Interviewer: The target is a winged helix-turn-helix transcriptional regulator from Campylobacterales: MSEKLIRSCCEKGSVLDEVLASLPSYEQVNELAMILQALSDPTRLKIVLALQRYEMCVGEIANMLKASPSNTSHQLKILRMAKIVTYKKEAQMYFYRLASQKVKTLISDLIRMNNGK

The starting antibody Fv, with heavy (HC) and light (LC) chains each numbered sequentially, is: VH: QVQLVQSGAEVKKPGSSVKVSCKASGGDISDLALSWVRQAPGQGLEWMGGIDLIFGTKNYAQKFQGRVTITADESTSTAYMELSSLRSEDTAVYYCARMYLWHDDDDNITAMELSIWGQGTTVTVSS VL: QSALTQPASVSASPGQSITISCTGTSSNLGEDTDVSWYQQHPGKAPKLLIFDVNRRPSGVSHRFSGSKSGNTASLTISGLQAEDEADYYCSSYTPSSGLVFGTGTKVTVL

A model of the two together, with the target as the first chain:
């Protein structure tokens, strides 16, 4: 009867040491998690997909969502806090767009991943 | 559509000041933000500062801090840029432009673009 | 004040495509920094050509396109026409410097 090979996956010099050295900081991981949480909601994702192509005011976004202005502003606040959108004010209206090229690239990749299915 | 019309050309002596006006028509200046940009002969564009009448804020480029004053008169829909202690290197065309300021959740400015430009005002500083 | 670096001049024949580079540092043209482009004909005020890296204002020809990779933004003019002969400036915003313009590129149509 042959003895089974017994190995510890936590041996000295394992991949664990490399993983721990390469992980982003706790704060960086939390920032990534906030982005993912903000995008996981279907309503907020719909906003972000629309803003991929257009700058939109709060009223236009509310109409698209068939939602109240206050609910829409709440959703936009979540996206602003996650640094996904920025705003400008023109006259009495607030306009929104995606915050950066990184965000635009992320959204484009999500669209390609969904279409590639 | 907003149009920006600037005051006429000026000839100034070194050590004096110049005040260039920029009148908004087709819109209310209180609903706008405006920048001032200059261009010396044969040279590039140089941002001087701006006024955001929507948020009630002013920003000046560090190079011009202390020499430039940007103001507005909402009753006449006119913005002004005053540059003091003029030198010969201040000879340039001075433009006003409508600016869009993009903000993050903390109201920090993250981007700026200049959409509509005035025709420019030539200021010549010579002795 | 740090300027964004552009080539001094670019020339090509009608119908060709050209690309104008705009290079900065991580501090004034970083990965998340927005870029605008302005066209200026001689004796005229600048005109906004591209904003938000790659968007065109209403009335700007689809022949103009923008992109950015790393610390370099690019303006491409396809199907070059005589009226495209002008100076072109990129710009970016930073909290420390405000709006910074590139050194400018003269486009000549041969």

Designer: Every structure and binding outcome here is computed rather than measured.

Interviewer: HC F55, in CDR-H2, rests against target K89. Before I order HC F55R, is it predicted to hurt binding?

Designer: No, it is predicted to help. The arginine trades the K89 contact for a hydrogen bond to target Y87, and HC W102 picks up target F95. Reaching Y87 may be the benefit. This variant becomes the parent sequence.

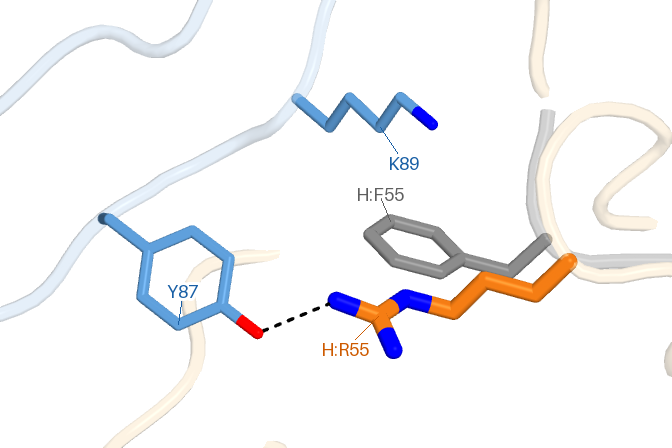
HC F55R with target Y87 and K89, showing the old side chain in gray, the new in orange and target residues in blue. Each close-up shows one of several predicted models, with close polar atoms joined by dashes; the discussion ignores those that don't recur across predictions.

Interviewer: HC D105, in CDR-H3, forms salt bridges with target K77 and R80 and touches M81. If we swap in HC D105S, does the antibody hold on differently?

Designer: Yes, its modelled hold is far weaker. Serine still touches target R80 and M81, but the salt bridges go, as do the contacts of HC W102 with target F95 and LC V53 with target Q101. This basic stretch of helix probably needs a negative partner. We keep the aspartate.

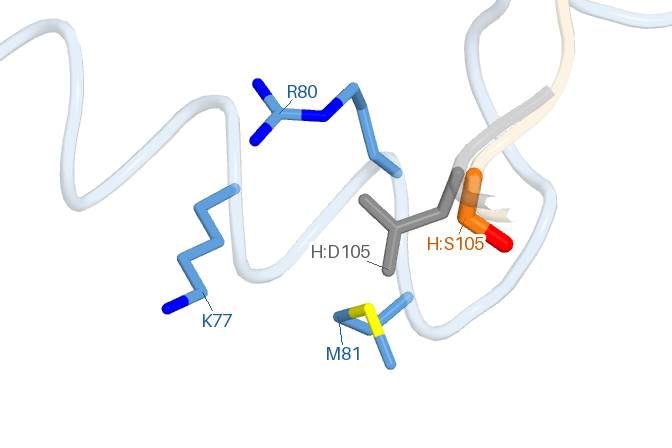
HC D105S with target K77, R80 and M81.

Interviewer: HC L101, in the same loop, only grazes target Y87 and K88. How's predicted binding affected by HC L101F?

Designer: Very negatively, so leucine stays. Phenylalanine is just as peripheral, while HC D105 loses its packing against target K77 and LC V53 against target Q101. The ring may disturb the loop, but its own contacts don't explain so large a drop.

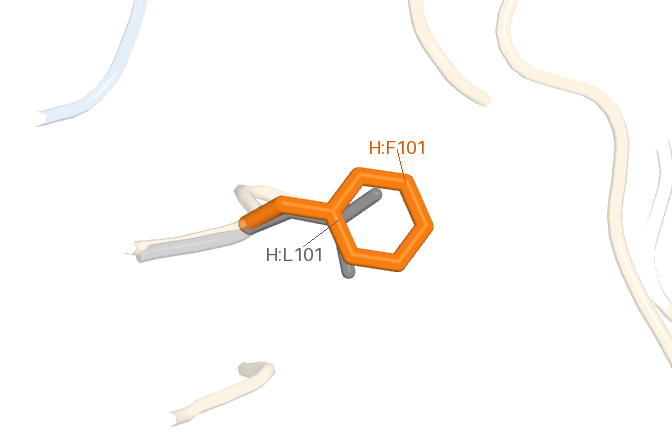
HC L101F, with no target residue near enough to be drawn.

Interviewer: HC W102 lies against target E55, T86, Y87, K88, F95, Y96 and R97, and HC D105 pairs with the basic helix. If HC W102I and HC D105F were the only differences from the parent sequence, would binding remain the same?

Designer: No, it would be expected to fall sharply, and we keep neither. No reliable bound arrangement emerges. Losing a broad aromatic surface along with a charge is a plausible cause, though their shares can't be separated.

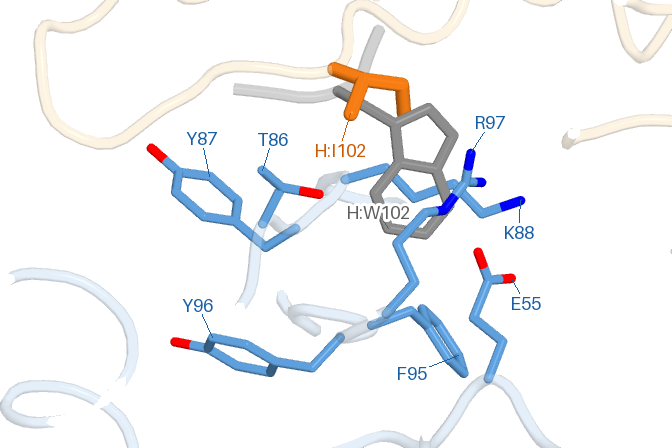
HC W102I with target E55, T86, Y87, K88, F95, Y96 and R97.

Interviewer: LC D52, in CDR-L2, makes salt bridges with target R97 and K104, plus backbone hydrogen bonds to Q101 and K104. Before LC D52W goes on the order sheet, does it hurt binding?

Designer: Yes, predicted binding suffers. Tryptophan spreads over target R97, L98, S100 and K104 and keeps the bond to Q101. The added surface apparently can't make up for the lost charge pairing, so the parent sequence stands.

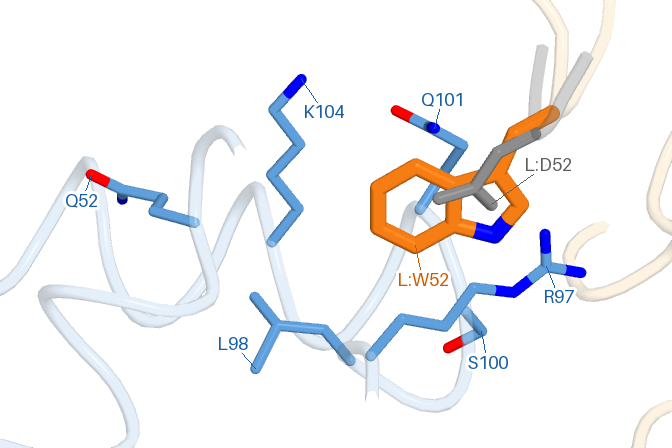
LC D52W with target Q52, R97, L98, S100, Q101 and K104.

Interviewer: HC Y100, in CDR-H3, leans on target K88 and E90 and hydrogen-bonds to E90. With HC Y100H swapped in, does the hold change?

Designer: Yes, the antibody is predicted to hold on better. Histidine leaves target E90 and hydrogen-bonds to K88 while still lying against it. LC D32 gains a hydrogen bond to target S100, and LC V53 slips off target Q101. The smaller polar ring may fit better beside this strand. HC Y100H joins the parent sequence.

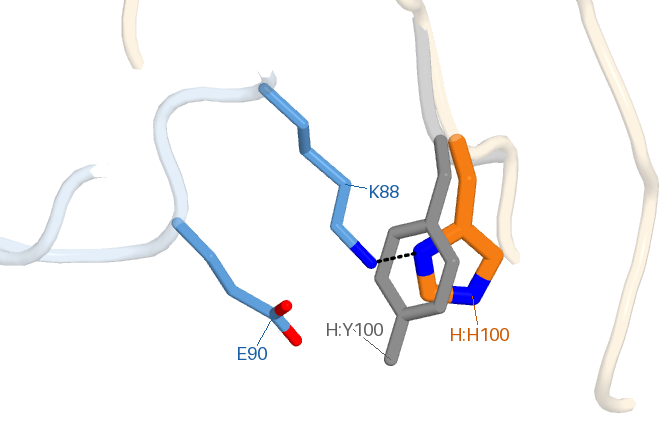
HC Y100H with target K88 and E90.

Interviewer: HC D107, further along CDR-H3, hydrogen-bonds to target Y87. How's binding affected by HC D107F?

Designer: Negatively, in the prediction. Phenylalanine's side chain can't make that bond and hardly reaches the tyrosine. HC H103 and HC T110 gain hydrogen bonds to target T86, but packing against target K88 and K77 is lost. A polar partner seems to suit this spot, and aspartate stays.

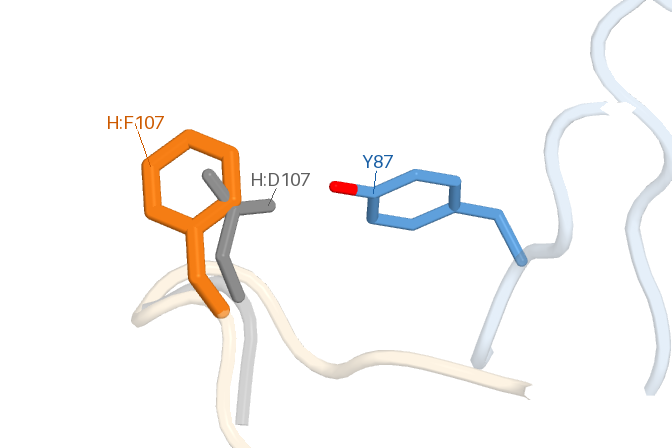
HC D107F with target Y87.

Interviewer: HC R55 bonds to target Y87, and HC W102 covers the target's strands. If only HC R55W and HC W102Q changed, would binding stay the same?

Designer: No, predicted binding drops steeply, with no trustworthy placement on the target, so the parent sequence stands. Replacing HC W102 again coincides with losing a defined complex. That suggests an anchor, although neither variant isolates it.

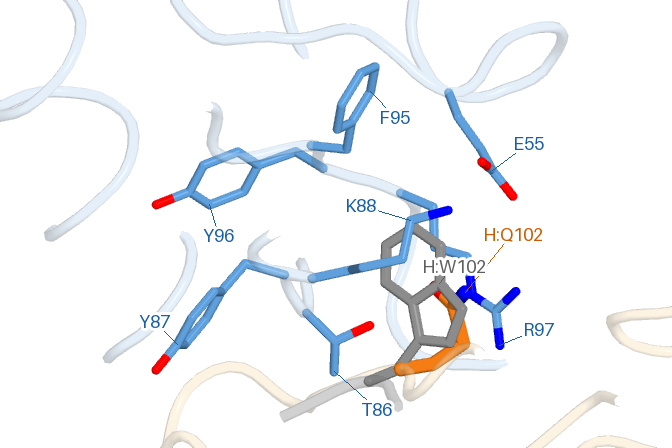
HC W102Q, overlaid on the parent sequence's pose, with target E55, T86, Y87, K88, F95, Y96 and R97.

Interviewer: In CDR-H2, HC I54 touches target K89 and E90, while HC R55 has its bond to target Y87. Before I order HC I54P with HC R55M, do they hurt binding?

Designer: No, they are predicted to help, and both enter the parent sequence. Proline sits against target K89 with a backbone hydrogen bond to it, and methionine spans target Y87 and K89. HC D31 gains a backbone-to-backbone bond with target A91. A closer fit along this strand may outweigh what goes: HC H100's packing against target K88, LC D32's bond to target S100 and LC D52's salt bridge with target R97. Neither mutation can take the credit alone.

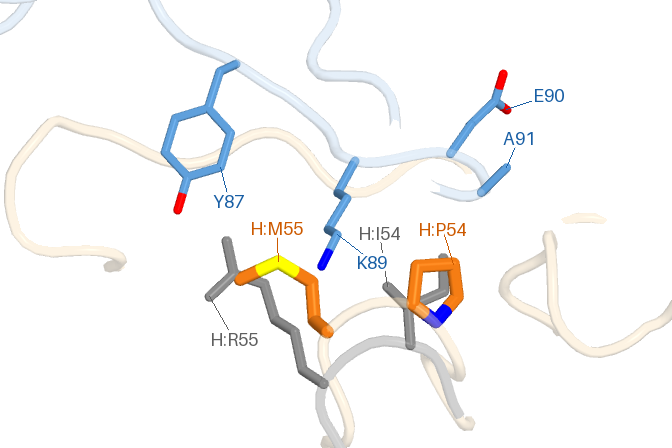
HC I54P and HC R55M with target Y87, K89, E90 and A91.

Interviewer: LC V53, in CDR-L2, now just brushes target Q101. If we swap in LC V53I, does the antibody hold on differently?

Designer: Not really; the predicted hold is about the same. The longer side chain settles against target Q101, and LC D52 regains its salt bridge with target R97, but LC R55 loses a hydrogen bond to the backbone of target R53. These changes may cancel. Valine stays.

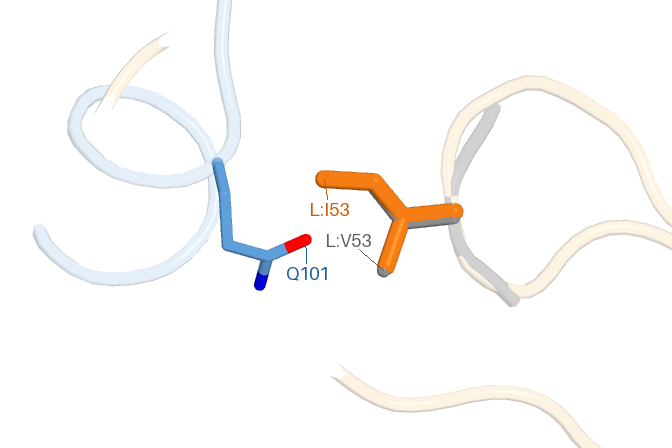
LC V53I with target Q101.

Interviewer: HC P54 touches and bonds to target K89, and HC D105 still pairs with target K77 and R80. How's binding affected by HC P54Q with HC D105V?

Designer: The prediction is far worse, so neither is kept. Glutamine still touches target K89 and bonds to the backbone of A91 and Q92, while HC M55 leaves target Y87. Valine touches target R80 and M81 without salt bridges. Given the serine result, I suspect the lost charge, though removing the proline may contribute.

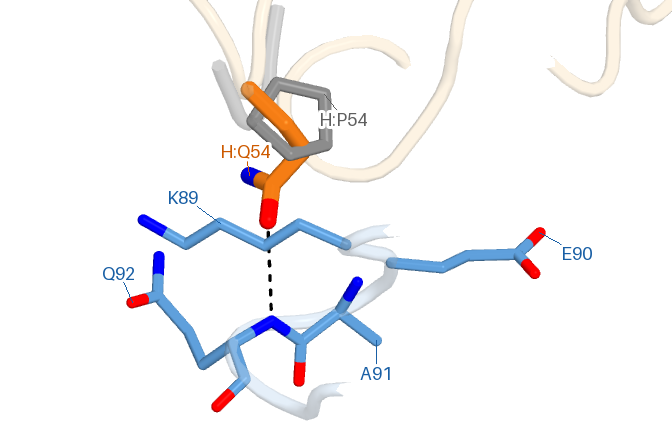
HC P54Q with target K89, E90, A91 and Q92.

Interviewer: HC D31, in CDR-H1, lies against target A91 with their backbones bonded, and HC R98, in CDR-H3, forms a salt bridge with target E90. If HC D31I and HC R98S were the only differences, would binding remain the same?

Designer: No, it would be expected to decrease. Isoleucine touches target A91 without the backbone bond, and serine finds no lasting contact, although HC H100 packs against target K88 again. Either lost polar interaction could be responsible. The parent sequence is unchanged.

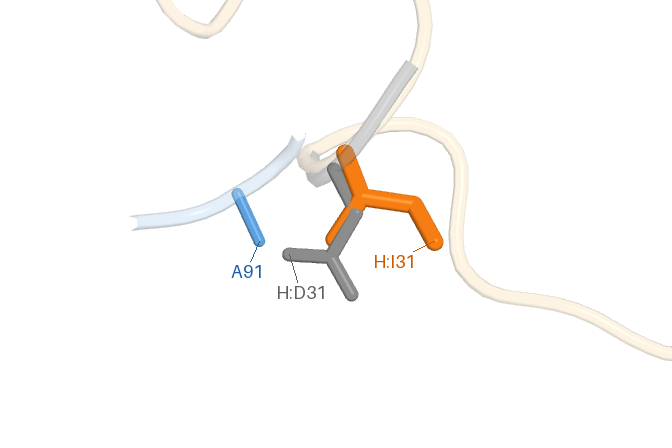
HC D31I with target A91.

Interviewer: LC E31, in CDR-L1, skims target K102, and framework residue LC F51 skims target E55 and R97. Before I order LC E31I with LC F51L, do they hurt binding?

Designer: No, the prediction is essentially neutral. Isoleucine has no consistent contact, and leucine only grazes target R97. HC H100 gains a bond to target E90 and HC E113 escapes the like charge of target E55, but LC R55 loses its bond to target R53 and nears the positive R97. The mutated positions seem marginal, and neither change is kept.

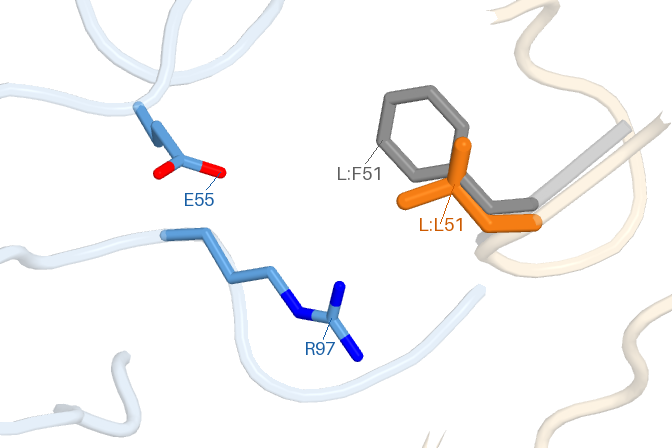
LC F51L with target E55 and R97.

Interviewer: Back to HC D105 and its salt bridges with target K77 and R80. Does swapping in HC D105I change the hold?

Designer: Yes, the modelled hold weakens, so aspartate remains. Isoleucine touches target R80 and M81, and HC H103 adds a hydrogen bond to the backbone of target Y87. The penalty is milder than serine's on an earlier parent sequence, but hydrophobic contact apparently doesn't replace the charge.

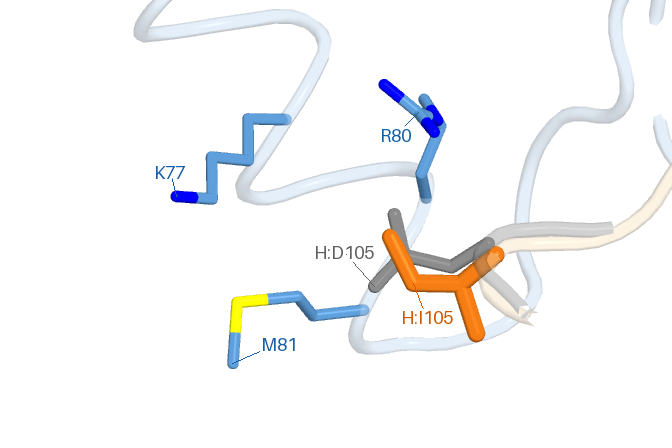
HC D105I with target K77, R80 and M81.

Interviewer: HC H103, in CDR-H3, rests on target Y87, and their backbones are hydrogen-bonded. If HC H103L were the only difference, would binding remain the same?

Designer: Yes, predicted binding is about the same. Leucine preserves the packing and the backbone bond, which probably explains the tolerance. HC T110 gains packing against target T86 and LC D32 against target K102, while HC M55 leaves target Y87. We keep histidine.

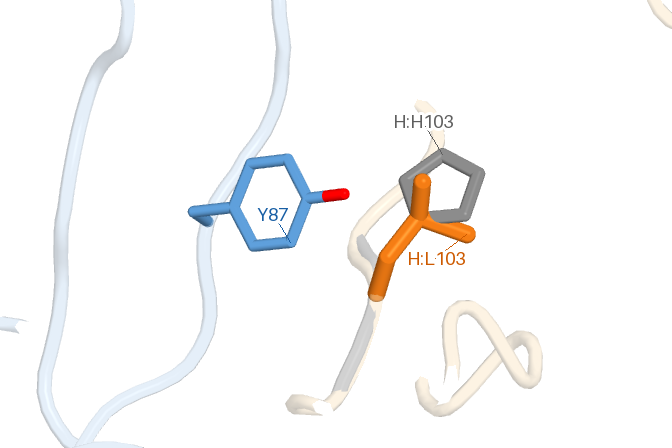
HC H103L with target Y87.

Interviewer: Which design comes out best overall?

Designer: The one carrying HC I54P, HC F55M (by way of arginine) and HC Y100H. It is predicted to bind far better than the start, with a confidently modelled interface: VH: QVQLVQSGAEVKKPGSSVKVSCKASGGDISDLALSWVRQAPGQGLEWMGGIDLPMGTKNYAQKFQGRVTITADESTSTAYMELSSLRSEDTAVYYCARMHLWHDDDDNITAMELSIWGQGTTVTVSS VL: QSALTQPASVSASPGQSITISCTGTSSNLGEDTDVSWYQQHPGKAPKLLIFDVNRRPSGVSHRFSGSKSGNTASLTISGLQAEDEADYYCSSYTPSSGLVFGTGTKVTVL

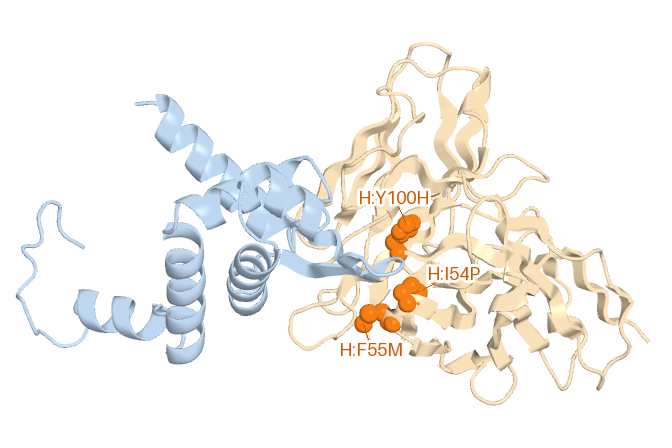
The whole final complex, with the target pale blue, the binder pale orange and side chains that differ from the start as orange spheres.

Interviewer: So what does this target want from a binder?

Designer: The predictions favor a broad aromatic side chain across the target's strands, with acidic partners for the surrounding basic residues. That means tryptophan at HC 102, aspartate at HC 105 for target K77 and R80, and aspartate at LC 52 near target R97 and K104. They also favor a hydrogen-bonding aspartate at HC 107 for target Y87, histidine at HC 100 beside target K88, and proline with methionine at HC 54 and 55 along target Y87 and K89. HC D31 and HC R98 look worth keeping, though, like HC W102, they are judged only from paired mutations.

The modelled interface tolerates the substitutions tried at HC 103 and LC 31, 51 and 53. Avoid trading salt bridges or the HC D107 hydrogen bond for hydrophobic bulk, shrinking HC W102, or putting a bulky ring at HC 101, even though that position scarcely meets the target.